The target was an ABM domain-containing protein from Bacteroidota.

Target sequence: MYIVLYNIIIKPNQEDNFIEAWKGLTTLIYKYEGSLGSRLHKKDPLNFFAYAQWPDKNTFDTTGANLPEEANHFRDTMKASCEKFEVLDKFEMIEDLLKQEQSE

Starting binder sequence: MSELERSLRYGAVSEFMFLFSNEDLKRIRRFFRGPEYADSRENVLKTKREAFRLLEELGVSEIEKEVARGFFRRALRILQ

All structures and outcomes described here were predicted by computation, and none was measured.

## Design 1: E15F

Replacing E15 in the binder's first helix with phenylalanine was strongly disfavored by the calculation. In the starting design, the first running best, the glutamate lay against target F60 and V87 and formed a salt bridge with K90. A phenyl ring cannot pair with lysine, but the variant could not be placed reliably, leaving its contacts unknown.

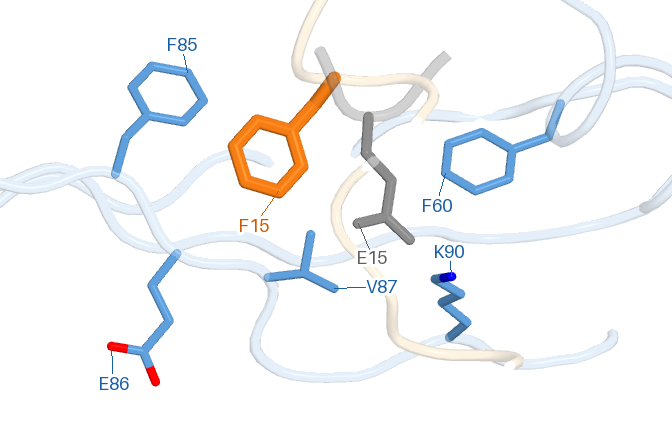
E15F near target F60, F85, V87 and K90, with the old side chain gray, the new one orange and target residues blue. These views use one predicted model apiece and draw its polar contacts as dashes; the discussion ignores those that don't recur across predictions.

## Design 2: S21Y

S21Y, in the loop after the binder's first helix, brought a large predicted loss. Serine had only grazed target N72 and R75, and no dependable arrangement emerged for tyrosine. The ring may have been too bulky for this site.

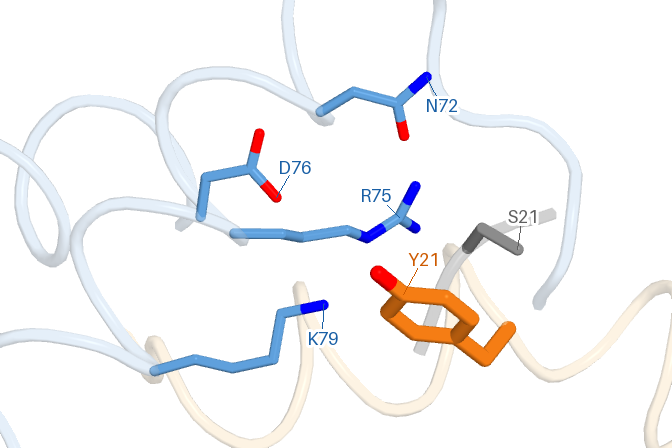
S21Y, laid onto the earlier design's pose, near target N72, R75, D76 and K79.

## Design 3: E15V

With E15V in the first helix, the modelled interface deteriorated. Valine retained target V87 and reached Y6 and F85, but gave up F60 and the K90 salt bridge. The new nonpolar contacts apparently did not repay those losses.

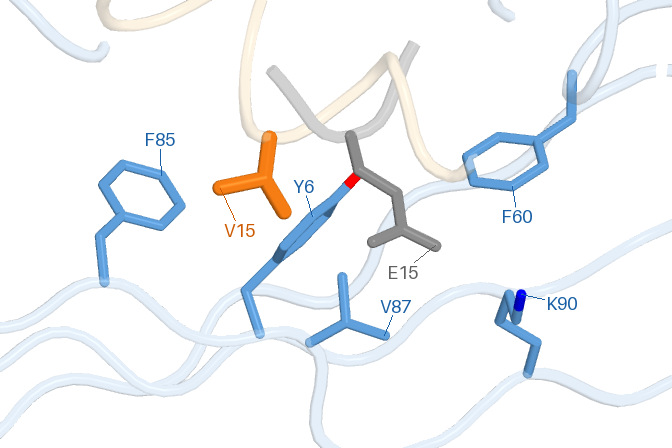
E15V among target Y6, F60, F85, V87 and K90.

## Design 4: E64V

The fourth-helix replacement E64V made the binder much less likely to bind, by the model. Glutamate had rested against target K79 in a salt bridge. Losing that charge pair was a plausible cause, although the variant's placement was too uncertain to interpret.

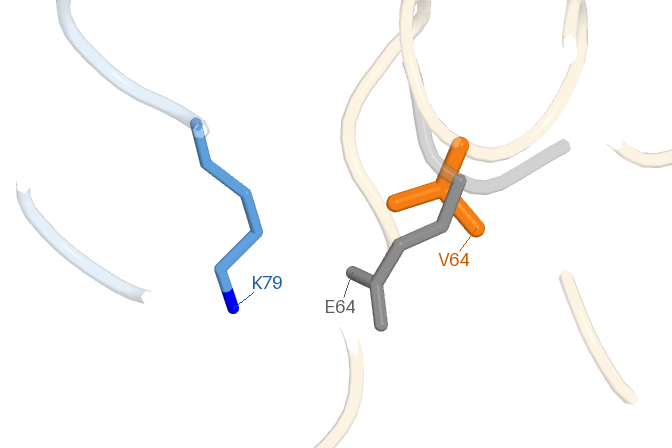
E64V beside target K79.

## Design 5: S21D

The loop replacement S21D left the prediction essentially unchanged and was not retained. Like serine, aspartate merely brushed target N72 and R75. A small acidic group seemed tolerable here, but it formed no salt bridge with the nearby arginine.

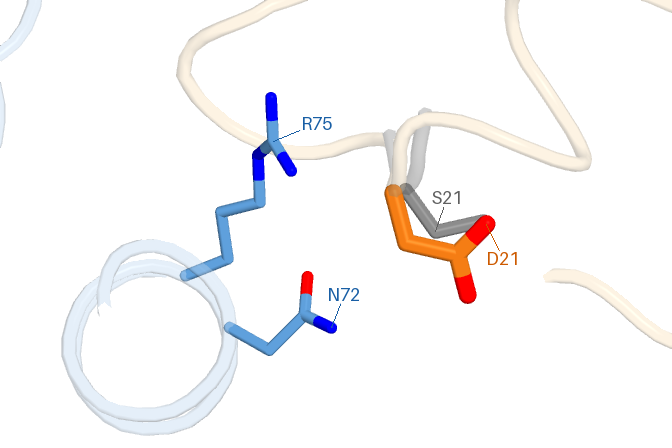
S21D near target N72 and R75.

## Design 6: S21R and L25V

Together, S21R in the loop and L25V in the second helix were disfavored by the calculation. Arginine met target N72 and paired with D76, but also approached the like charge of K79. The shorter valine scarcely reached target A65, where leucine had rested, and binder K26 lost its contact there too. Repulsion, looser packing or both could have been responsible.

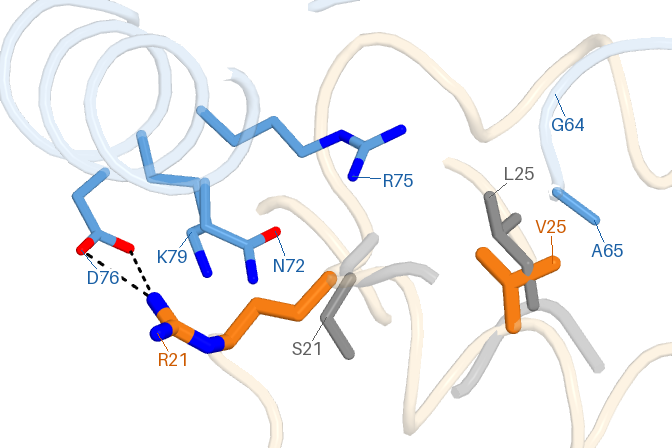
S21R and L25V with target G64, A65, N72, R75, D76 and K79.

## Design 7: L25F

A predicted loss followed L25F in the binder's second helix. The ring settled against target G64 in place of A65. Despite some new contacts elsewhere, binder E15 lost target F60 and its K90 salt bridge, suggesting that the added bulk had shifted the first helix.

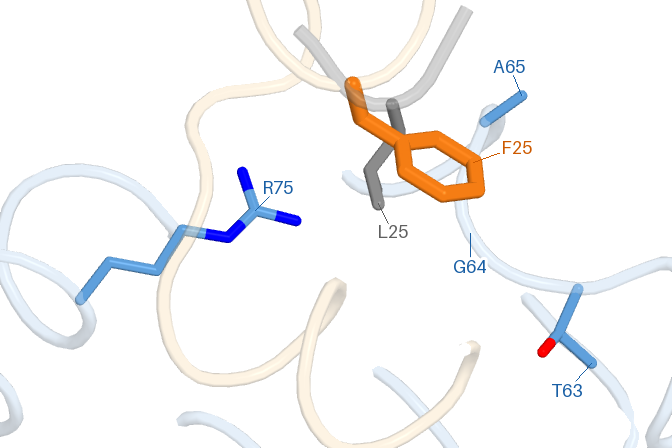
L25F near target T63, G64, A65 and R75.

## Design 8: E15T

The calculation disfavored E15T in the first helix. Threonine touched target F85 instead of F60, V87 and K90, while binder S14 and R74 lost their hydrogen bonds to the backbone of target F60 and V87, respectively. A short polar group appeared to be no substitute for glutamate's reach and charge.

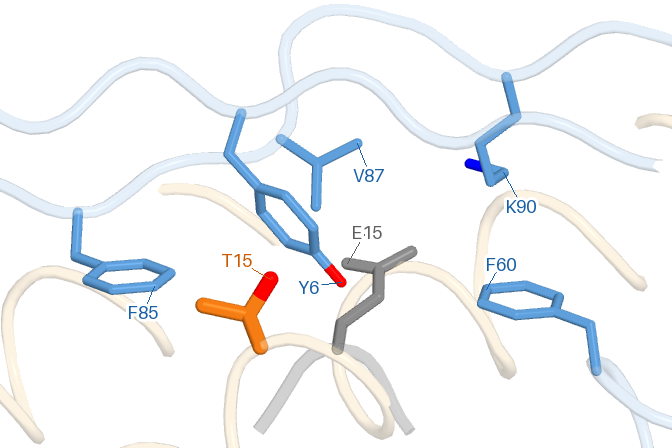
E15T among target Y6, F60, F85, V87 and K90.

## Design 9: E15M

The modelled interface deteriorated with E15M. Methionine kept only target V87 from glutamate's partners, and binder M17 lost target W54 and G64 while gaining T63. Since even a long, flexible side chain fell short, the missing negative charge was a likely common factor at position 15.

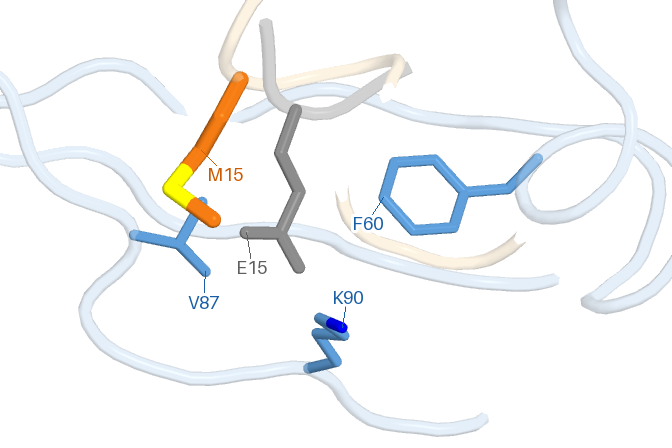
E15M beside target F60, V87 and K90.

## Design 10: N22D

N22D, in the second helix, produced a predicted gain and became the running best. Asparagine had touched target A65 and hydrogen-bonded to R75 and the L67 backbone. Aspartate kept these partners, turned the R75 interaction into a salt bridge, and added packing against L67 and a hydrogen bond to the N66 backbone. A carboxylate probably suited the site because it can accept bonds from backbone amides while pairing with arginine, with almost no change in size.

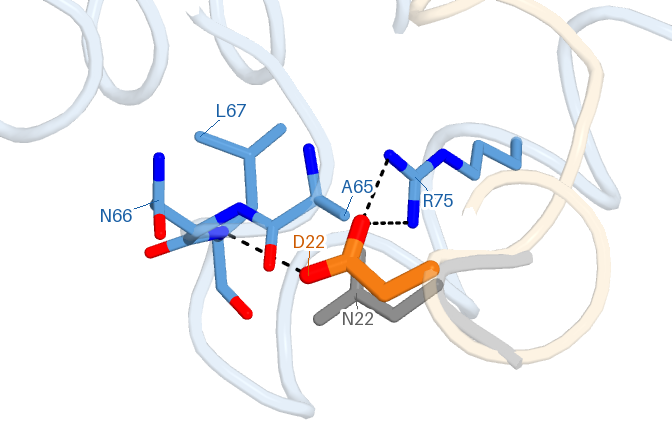
N22D with target A65, N66, L67 and R75.

## Design 11: F18Y and E56D

Combining F18Y in the loop with E56D in the third helix made no appreciable predicted difference, and the pair was not carried forward. Tyrosine preserved the ring's contacts with target W22, L25, I29, M78 and F85 and added a hydrogen bond to T26. Binder position 56 had no persistent target contact with either acid. The contacts did not explain why the added bond brought no net benefit.

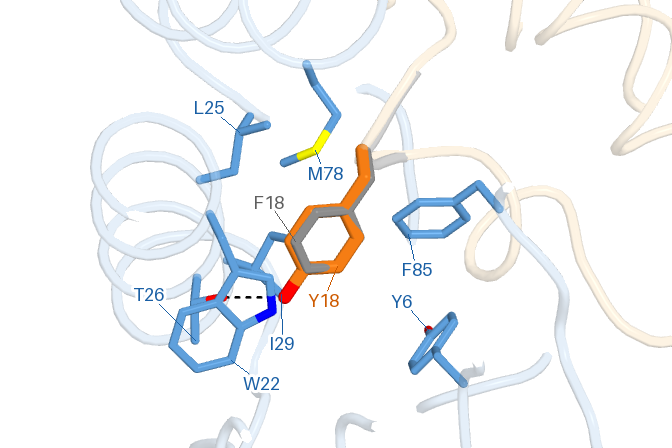
F18Y among target W22, L25, T26, I29, M78 and F85.

## Design 12: S7F and E56D

With S7F in the first helix and E56D in the third, the modelled interface improved, and both joined N22D in the running best. Serine had skimmed target D61, phenylalanine only skimmed K90, and binder position 56 still had no steady partner. Elsewhere, binder Y10, V13 and L19 gained contacts with target D61, G64 and K79, respectively, while contacts with target E33 and F85 were lost by binder M17 and I63. A small resettling of the binder may have helped, but neither replacement could be credited alone.

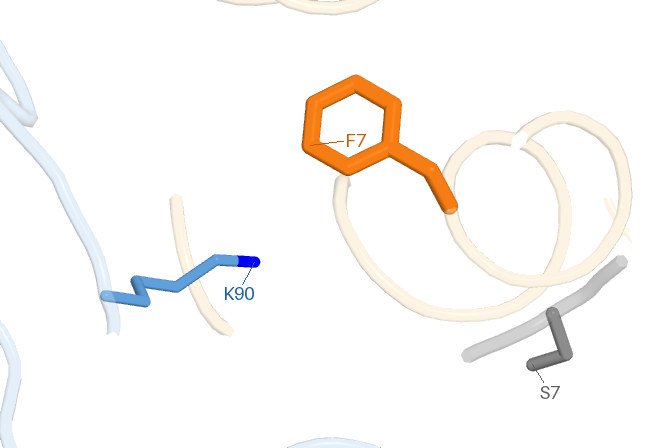
S7F near target K90, with the old binder laid onto the new pose.

## Design 13: I63W

The fourth-helix replacement I63W caused a large predicted loss against the running best. Isoleucine had fitted against target K79, C82 and K84. Tryptophan held only K79, adding a hydrogen bond to its backbone, and binder L19 lost contact with that lysine. The indole was probably too large to sit where isoleucine had.

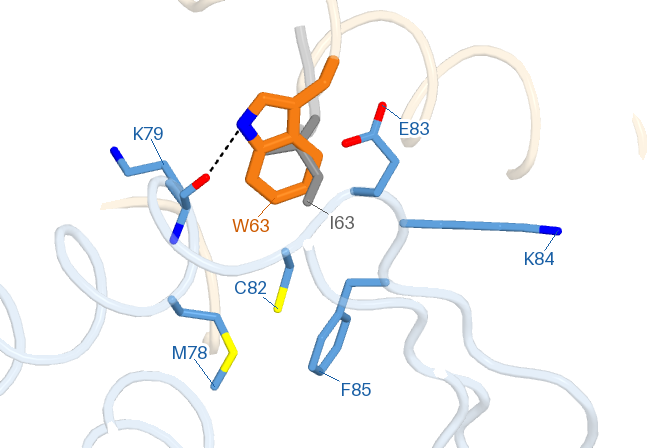
I63W near target M78, K79, C82, E83, K84 and F85.

## Design 14: S14A

By the model, S14A in the first helix left the design less likely to bind. Alanine still touched target F60 but lacked the hydroxyl that had bonded to its backbone, and binder E15 also lost contact with F60. The serine thus appeared to help seat this part of the helix.

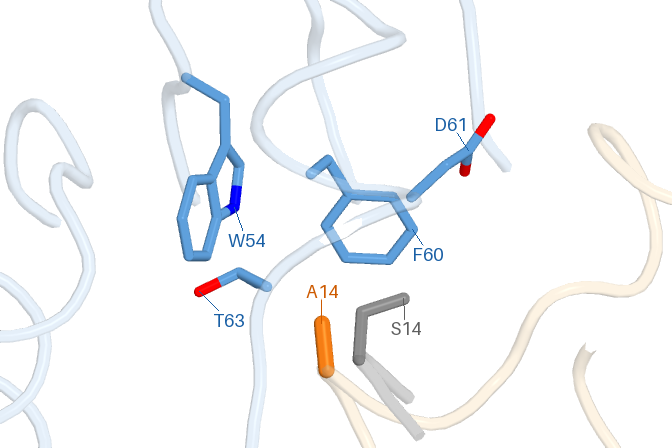
S14A with target W54, F60, D61 and T63.

## Design 15: L19W

The modelled interface deteriorated sharply with the loop replacement L19W. Tryptophan kept leucine's contacts with target M78, K79 and F85 and added C82. However, binder F18 lost target F85 and binder I63 lost C82, so the larger side chain seemed to gain ground at its neighbors' expense.

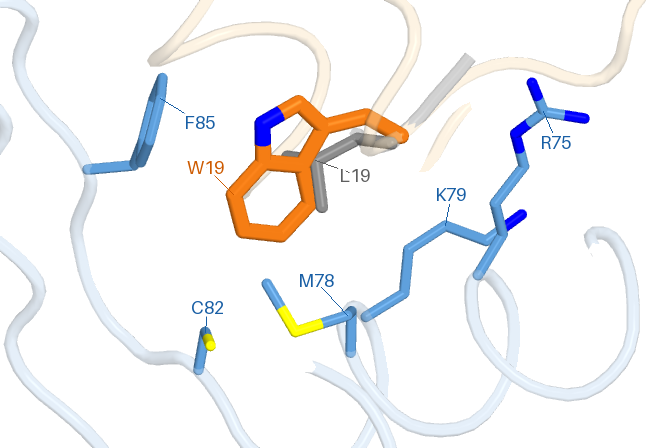
L19W among target R75, M78, K79, C82 and F85.

## Design 16: L25Y

L25Y, in the binder's second helix, was heavily disfavored by the calculation. Tyrosine hardly reached leucine's partner, target A65. Binder V13 lost target G64, binder E15 lost F60, and the hydrogen bond from binder S14 moved from target F60 to Y6. As with L25F, an aromatic ring here appeared to unsettle the first helix.

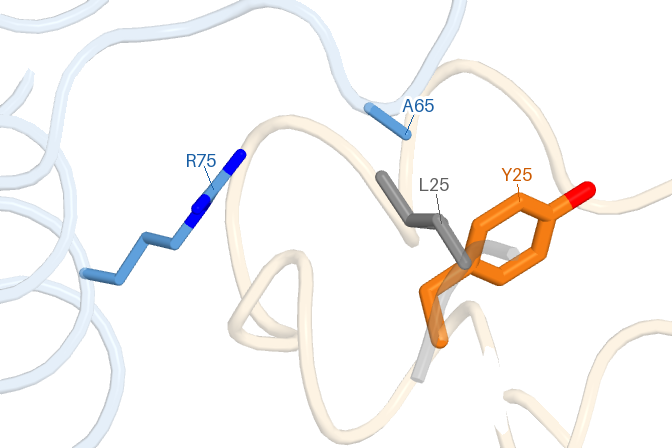
L25Y near target A65 and R75.

## Design 17: F18Y

Made alone, the loop replacement F18Y yielded a predicted gain and entered the running best. The ring stayed against target L25, I29 and F85, and its new hydroxyl bonded to T26, plausibly satisfying a polar group beside a nonpolar patch. The same bond had brought no net gain in design 11, which lacked S7F, so its value may have depended on the surrounding sequence.

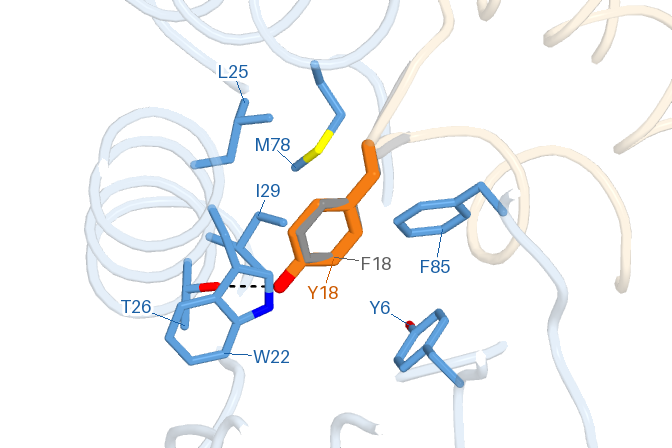
F18Y with target Y6, W22, L25, T26, I29, M78 and F85.

## The overall best and the target's preferences

Design 17 was the overall best. It carried S7F, F18Y, N22D and E56D and was far more likely to bind than the starting design, by the model.

Final binder sequence: MSELERFLRYGAVSEFMYLFSDEDLKRIRRFFRGPEYADSRENVLKTKREAFRLLDELGVSEIEKEVARGFFRRALRILQ

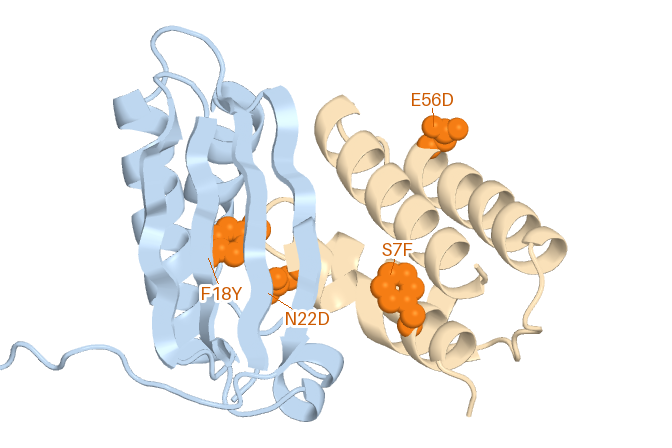
The whole final complex, with the target pale blue, the binder pale orange and the side chains that differ from the start as orange spheres.

The predictions favored a closely fitted nonpolar center: an aromatic ring at binder position 18 against target L25, I29 and F85, leucine at 19 against M78, K79 and F85, and isoleucine at 63 against K79, C82 and K84. In the final sequence, tyrosine was preferred at 18, where it could bond to target T26.

Around this center, they favored acidic side chains facing the target's basic ones, with binder E15, D22 and E64 pairing with target K90, R75 and K79, respectively. They also favored serine at 14, bonded to the target backbone, and leucine at 25, resting on target A65. F7 and D56 in the binder were supported only as a pair. By the same predictions, the changes to avoid were removing the charge at binder position 15 or 64 or the hydroxyl at 14, and placing bulky aromatic rings at 19, 21, 25 or 63.